Our binder covers a mostly helical surface of an acyl carrier protein from Paenibacillus, where a patch of leucine, isoleucine, valine and phenylalanine side chains is bordered by acidic residues. The binder is a nanobody, and we number both chains sequentially, without an antibody scheme. Every structure and outcome here is a model prediction, and experiments might tell a different story.

Here is the target: MDQHAMRLKILSNLQEILEISDDIMPDENLEAIGLNSLKSIILIVKLEEGFEVTFNDEELLFENFSTINRIIQSLQSTSI

And here is the starting nanobody: EVQLVESGGGLVQAGGSLRLSCVASGIISDDNAIAWYRQPPGNERDWVATIYKTVITYADSVKGRFTVSRDNAKNTLYLQMNSLEPEDTATYYCWDIKNDIWGQGTLVTVSS

A model of the two together, with the target as the first chain:
């Protein structure tokens, strides 16, 4: 899956979780727009299902999911 | 089909402690993201805490007073509630985030 397709899928998950329809810039701080610790775990679960990956303990740091760009980096470092 | 059953609720005085259990009918693993919620009388459900693998996170209102732990041998998640306040009065539920399954709840009443 190319990086643009990854971004669109991540954006869709975030829009659903945050209950917004707005676009999100790749470097935008997700905590500032409502991604609290609970929603971060919900996002991680949705990402693992949607991308068919499993994050290990070292990857489960909330800062790794703080922006769309960071989420893409985490998915790419975990990909098989 | 996975079912969740909460237990351990009851009446306790303010400042007291109580330990709730969430028992799954199927196998719970570290890969199951489980949350504790509570519903105060006449109010909506509020998030309390979540556990997923090694990550445990708490709502600010309970941080430092409540602790989540897991016993995989017993398929059980625990919520240890210390320094209880009357505002902690609620029905407490566990929720399997991935499967969207809720337990039936256990009532906690904290008297002053």
């Amino acid at each position: 899956m190319d990086q643009h397709a990854m971004r669109l899928k991540i954006l869709s998950n975030l829009q659903e979780i945050l209950e917004i329809s707005d676009d999100i810039m790749p470097d935008e701080n997700l905590e500032a727009i409502g991604l609290n610790s609970l929603k971060s775990i919900i996002l991680i679960v949705k990402l693992e299902e949607g991308f068919e990956v499993t994050f290990n303990d070292e990857e489960l740091l909330f800062e790794n999911f703080s922006t769309i760009n960071r989420i893409i980096q985490s998915l790419q470092s975990t990909s098989i | 089909e996975v079912q969740l059953v909460e237990s351990g609720g009851g009446l306790v005085q303010a400042g007291g402690s109580l330990r709730l259990s969430c028992v799954a009918s199927g196998i719970i693993s570290d890969d199951n993201a489980i949350a504790w919620y509570r519903q105060p009388p006449g109010n909506e459900r509020d998030w309390v805490a979540t556990i997923y693998k090694t990550v445990i996170t708490y709502a600010d209102s309970v941080k430092g007073r409540f602790t989540v732990s897991r016993d995989n041998a017993k398929n059980t998640l625990y919520l240890q509630m210390n320094s209880l306040e009357p505002e902690d009065t609620a029905t407490y539920y566990c929720w399997d985030i991935k499967n969207d399954i809720w337990g039936q709840g256990t009532l906690v009443t904290v008297s002053s």

Each variant is made from the best design so far, which we call the parent, and compared with it.

## Variant 1: p.Lys98Arg

In terms of predicted binding, p.Lys98Arg in CDR3 improves on the parent. Lysine rests against target Val45 and Glu49; arginine keeps Val45 and forms salt bridges with Glu48 and Glu49, probably helped by its broad, charged tip. Meanwhile, binder Lys53 gives up its bridge to Glu48, and binder Tyr52 trades Val45 for target Leu60. We carry this mutation forward.

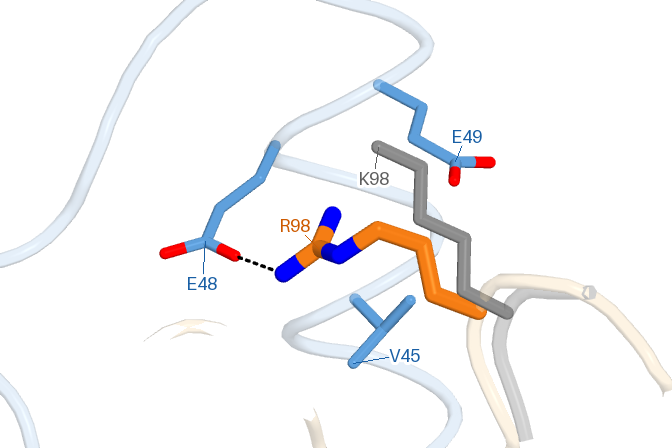
Here is p.Lys98Arg, old side chain gray and new orange, with target Val45, Glu48 and Glu49 in blue. In every panel, a dashed line is a polar contact in that particular model; only those that persist from model to model count as bonds in the text.

## Variant 2: p.Thr57Arg

We annotate p.Thr57Arg, in CDR2, as strongly affinity-reducing in the model. Threonine touches target Ser37 and Phe62, whereas the arginine variant cannot be placed reliably. A long, charged chain may not fit there.

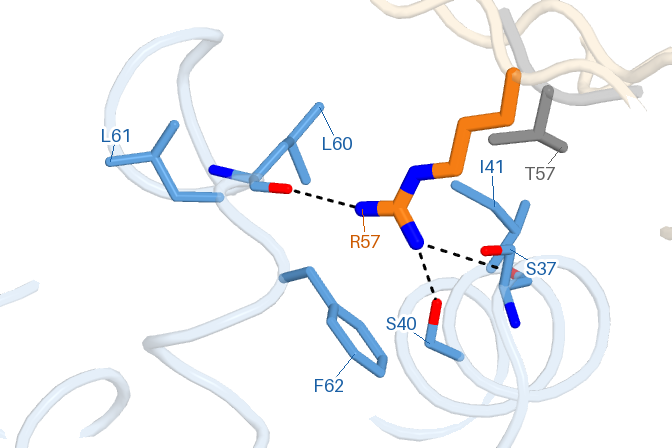
We see p.Thr57Arg with target Ser37, Ile41 and Phe62.

## Variant 3: p.Tyr52Ala

Also in CDR2, p.Tyr52Ala is predicted to be highly unfavorable for binding. Tyrosine contacts target Ile41, Ile44 and Leu60 and hydrogen-bonds to Glu48. Alanine yields no dependable complex, presumably because a methyl group replaces neither ring nor hydroxyl.

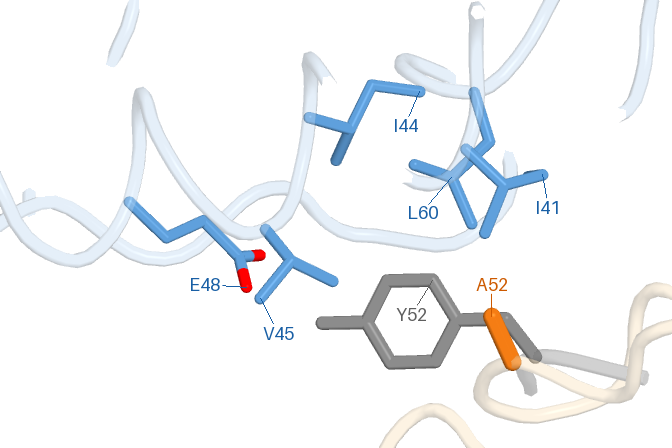
This is p.Tyr52Ala among target Ile41, Ile44, Glu48 and Leu60.

## Variant 4: p.Arg98Phe

Introduced into the parent, p.Arg98Phe produces a large loss in computed binding. The resulting arrangement is uncertain, but a neutral ring cannot reproduce arginine's salt bridges to target Glu48 and Glu49.

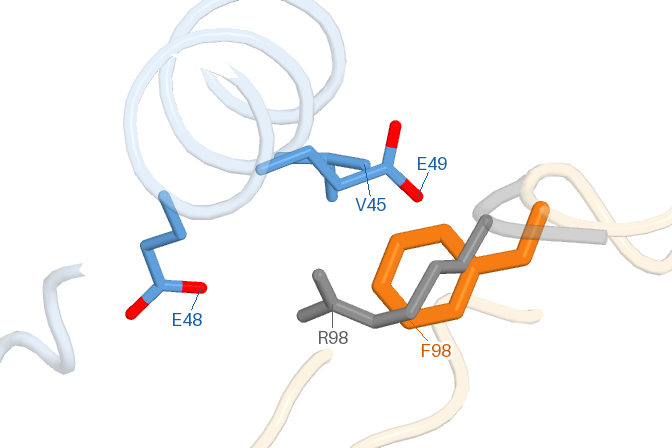
Target Val45, Glu48 and Glu49 frame p.Arg98Phe.

## Variant 5: p.Arg98Glu

For predicted binding, p.Arg98Glu is a big step backward, with no trustworthy pose. Reversing the charge likely turns attraction to target Glu48 and Glu49 into repulsion.

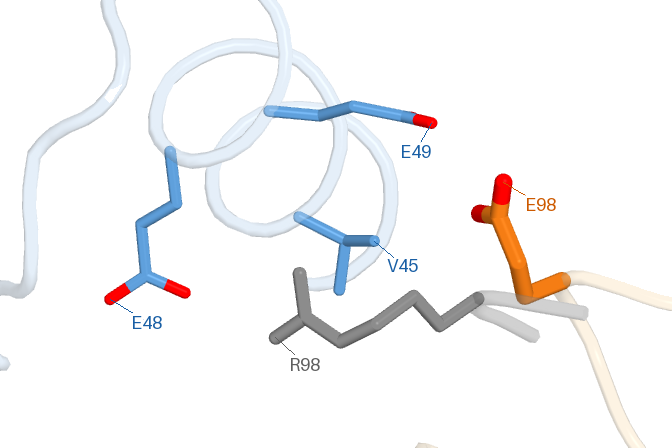
Here p.Arg98Glu appears beside target Val45, Glu48 and Glu49.

## Variant 6: p.Ala33Gln

In CDR1, p.Ala33Gln is computed to be sharply affinity-reducing. Alanine only grazes target Ile41 and Val45, and glutamine leaves the binder's position unresolved. Light contact need not mean spare room for a larger, polar group.

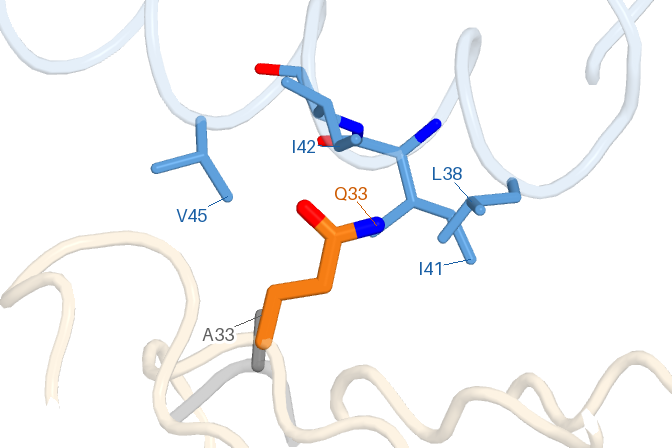
The p.Ala33Gln variant is laid onto the parent's pose, near target Ile41 and Val45.

## Variant 7: p.Tyr52Arg

The model finds p.Tyr52Arg very unfavorable for binding and settles on no clear complex. Arginine could in principle pair with target Glu48, but it seems a poor substitute for a ring against Ile41, Ile44 and Leu60.

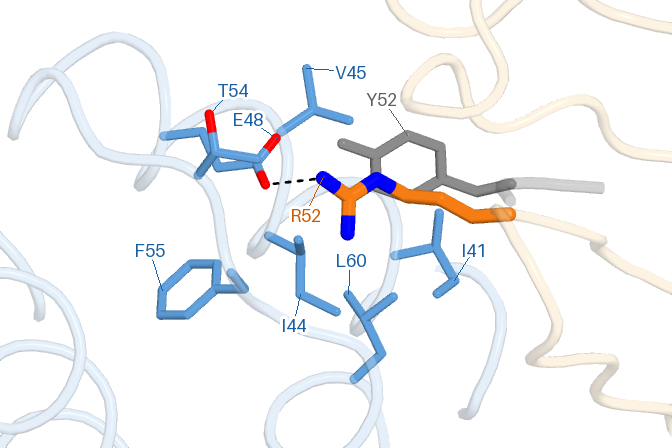
We see p.Tyr52Arg with target Ile41, Ile44, Glu48 and Leu60.

## Variant 8: p.Val55Phe

Placed in CDR2, p.Val55Phe produces a loss in predicted binding. Valine touches target Leu60 and Phe62; phenylalanine keeps both and adds Ile41, Ile44 and Leu61. However, binder Tyr52 loses Leu60, so the new ring may gain its contacts at a neighbor's expense.

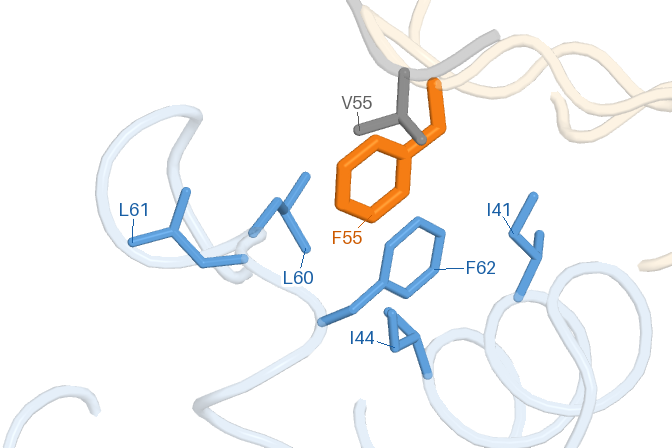
Target Ile41, Ile44, Leu60, Leu61 and Phe62 accompany p.Val55Phe.

## Variant 9: p.Thr50Arg

In modelled binding, p.Thr50Arg falls far behind the parent. This CDR2 threonine lies against target Ile41. Arginine gives no reliable placement, plausibly because it brings bulk and charge onto a hydrophobic spot.

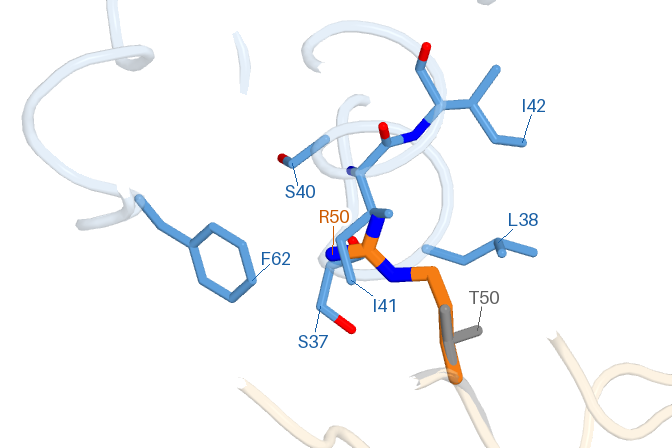
The p.Thr50Arg variant is overlaid on the parent's pose, near target Leu38 and Ile41.

## Variant 10: p.Ile97Gln

The prediction marks p.Ile97Gln, in CDR3, as strongly affinity-reducing. Isoleucine makes a hydrophobic contact with target Ile42. The glutamine complex is too uncertain to read, but a polar amide probably suits that partner poorly.

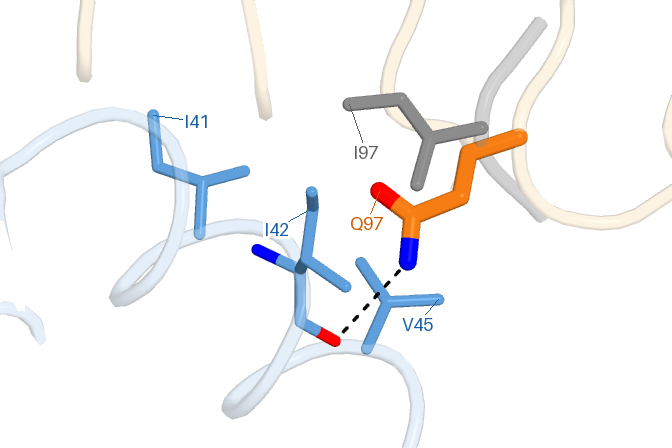
This is p.Ile97Gln beside target Ile41, Ile42 and Val45.

## Variant 11: p.Val55Tyr

The mutation p.Val55Tyr is unfavorable for predicted binding. Tyrosine reaches target Ile41 but abandons valine's partners, Leu60 and Phe62. Binder Tyr52, Thr57 and Arg98 also lose target Ile41, Phe62 and the Glu49 salt bridge, respectively. Again, a ring here appears to unsettle its surroundings.

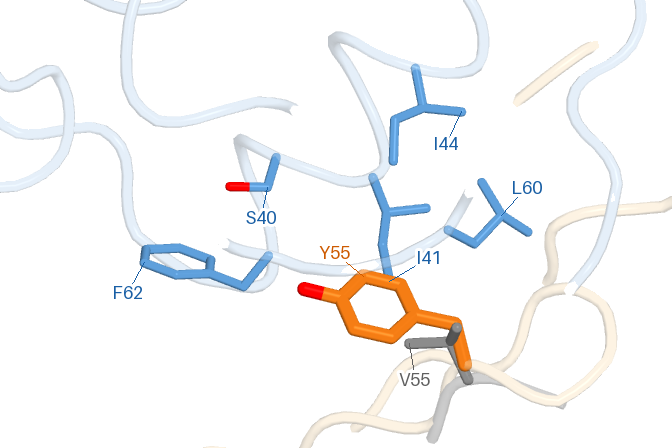
Here p.Val55Tyr appears with target Ile41, Leu60 and Phe62.

## Variant 12: p.Ala33Lys

Introducing p.Ala33Lys produces a large computed loss in binding and no convincing pose. Where alanine just brushes target Ile41 and Val45, lysine's length and charge are probably both hard to accommodate.

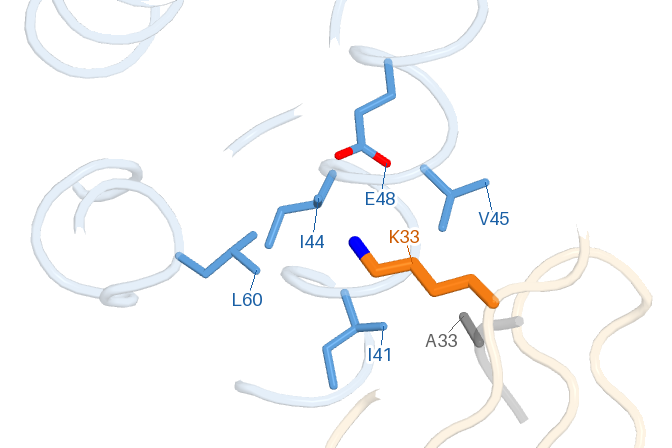
We see p.Ala33Lys with target Ile41, Val45 and Glu48.

## Variant 13: p.Ile97Thr

For expected binding, p.Ile97Thr is a major step backward, leaving the geometry in doubt. Threonine branches like isoleucine but is shorter and polar, suggesting that contact with target Ile42 needs more hydrocarbon surface.

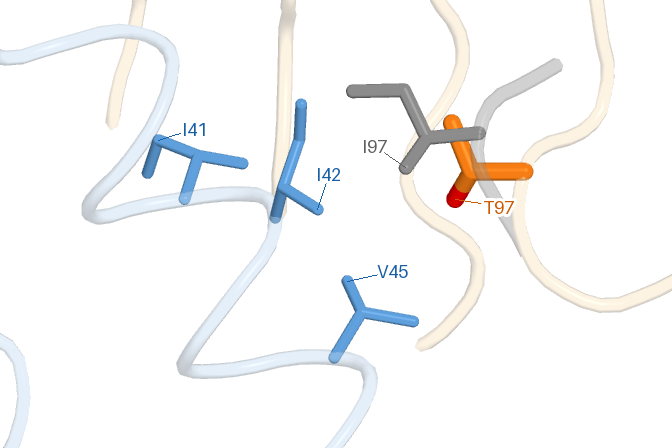
Target Ile41, Ile42 and Val45 frame p.Ile97Thr.

## Variant 14: p.Ala33Ile

We label p.Ala33Ile strongly affinity-reducing in the model, with no reliable structure to inspect. Isoleucine matches the chemistry of target Ile41 and Val45, yet fares badly like glutamine and lysine. That points to size as their shared problem.

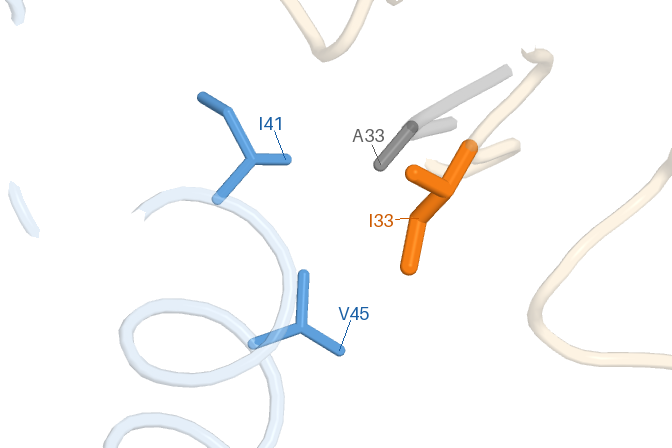
This is p.Ala33Ile beside target Ile41 and Val45.

## Variant 15: p.Arg98Leu

Back in CDR3, p.Arg98Leu is predicted to be unfavorable for binding. Leucine touches target Val45 and Glu49 but forms no salt bridges. Binder Lys53 regains its bridge to target Glu48, and binder Tyr52 regains Val45, which may cushion the loss.

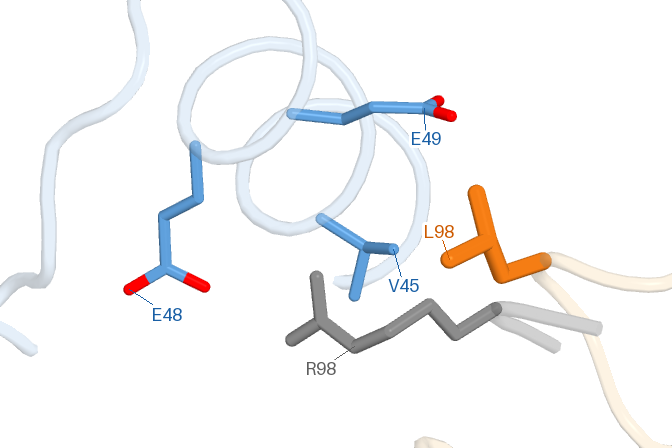
Here p.Arg98Leu appears with target Val45, Glu48 and Glu49.

## Variant 16: p.Thr54His

In the parent's CDR2, p.Thr54His produces essentially no net change in predicted binding. Histidine keeps threonine's contact with target Asp57 and adds Leu60, to no evident benefit. We keep threonine.

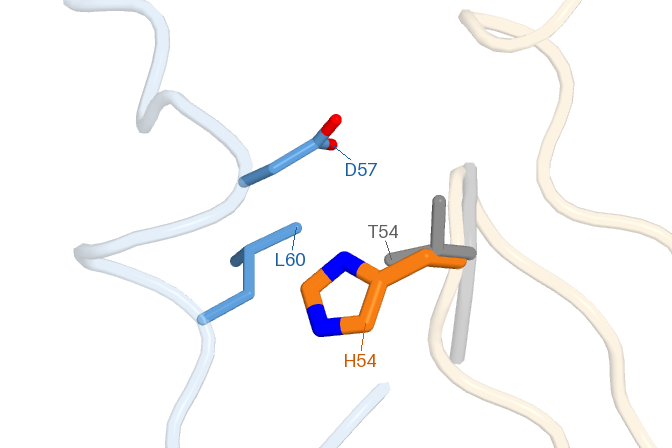
Target Asp57 and Leu60 accompany p.Thr54His.

## Variant 17: p.Arg98Ile

In computed binding, p.Arg98Ile is a long step back from the parent. Isoleucine cannot form arginine's bridges to target Glu48 and Glu49. Without a dependable pose, contacts cannot tell us why it fares worse than leucine.

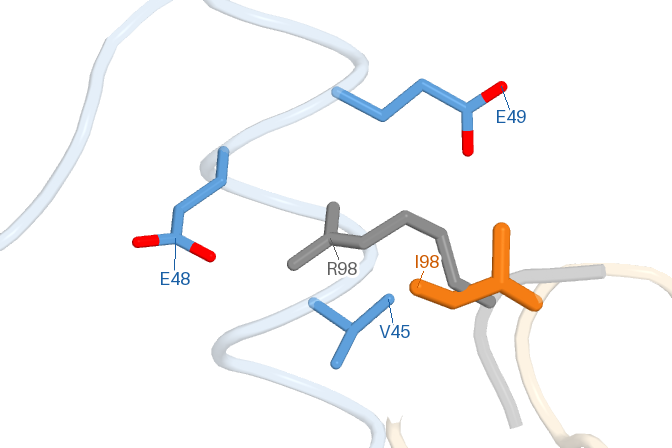
We see p.Arg98Ile beside target Val45, Glu48 and Glu49.

## Variant 18: p.Tyr52Ile

The model classes p.Tyr52Ile as severely affinity-reducing. Isoleucine retains only target Ile41, losing Ile44, Leu60 and the Glu48 hydrogen bond, while binder Ile97 loses target Ile42. Hydrophobicity alone apparently cannot replace tyrosine's reach and hydroxyl.

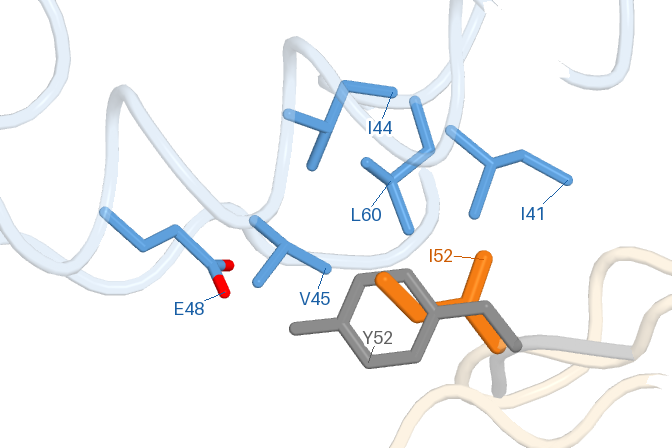
This is p.Tyr52Ile among target Ile41, Ile44, Glu48 and Leu60.

## Variant 19: p.Ile28Gly

In CDR1, p.Ile28Gly is favorable for predicted binding. Neither residue touches the target consistently. Elsewhere, binder Ile97 gains target Val45, and binder Arg98 loses its bridge to Glu49. These contacts do not clearly explain the gain, though glycine may let the loop settle differently. We carry it forward.

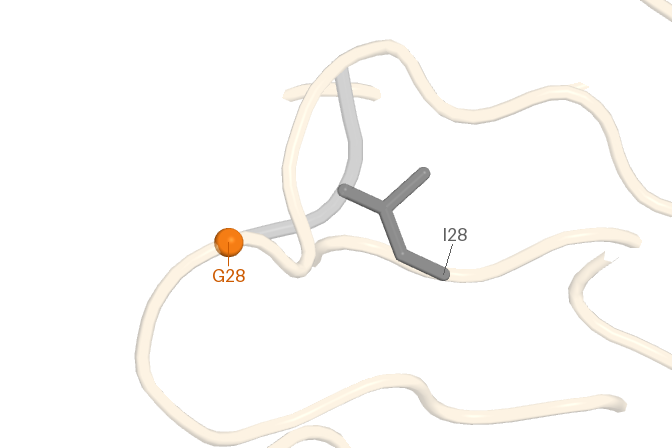
For p.Ile28Gly, the parent is laid onto the new pose, with no target residue close enough to draw.

## What the predictions favor

The best design is p.Ile28Gly + p.Lys98Arg: EVQLVESGGGLVQAGGSLRLSCVASGIGSDDNAIAWYRQPPGNERDWVATIYKTVITYADSVKGRFTVSRDNAKNTLYLQMNSLEPEDTATYYCWDIRNDIWGQGTLVTVSS

It is predicted to bind far better than the starting nanobody, with moderate confidence in the modelled interface.

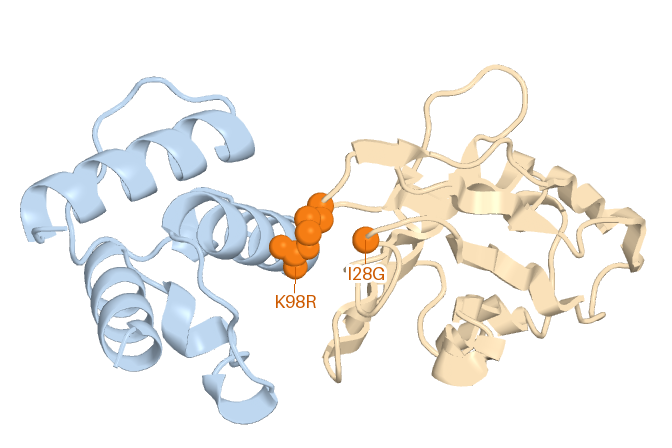
The final complex shows the target in pale blue, the binder in pale orange, and p.Ile28Gly + p.Lys98Arg as orange spheres.

The predictions favor a binder that fits closely over the hydrophobic patch and offers polar partners at its acidic edge. Binder Tyr52 does both, covering target Ile41, Ile44 and Leu60 while hydrogen-bonding to Glu48. Binder position 98 prefers arginine, which bridges to that same glutamate, and position 97 prefers hydrophobic isoleucine against target Ile42 and Val45. Binder Trp47, Trp95 and Lys53 meet target Leu38, Ile42 and the Phe55 backbone, respectively, though no variant tests them.

Around this core, the model favors compact binder residues: Ala33, Thr50, Val55 and Thr57, with glycine at 28, away from the target. Position 54 accepts threonine or histidine. The changes it disfavors are added bulk at 33, arginine at 50 or 57, aromatic rings at 55, polar residues at 97, and giving up either the tyrosine at 52 or the positive charge at 98.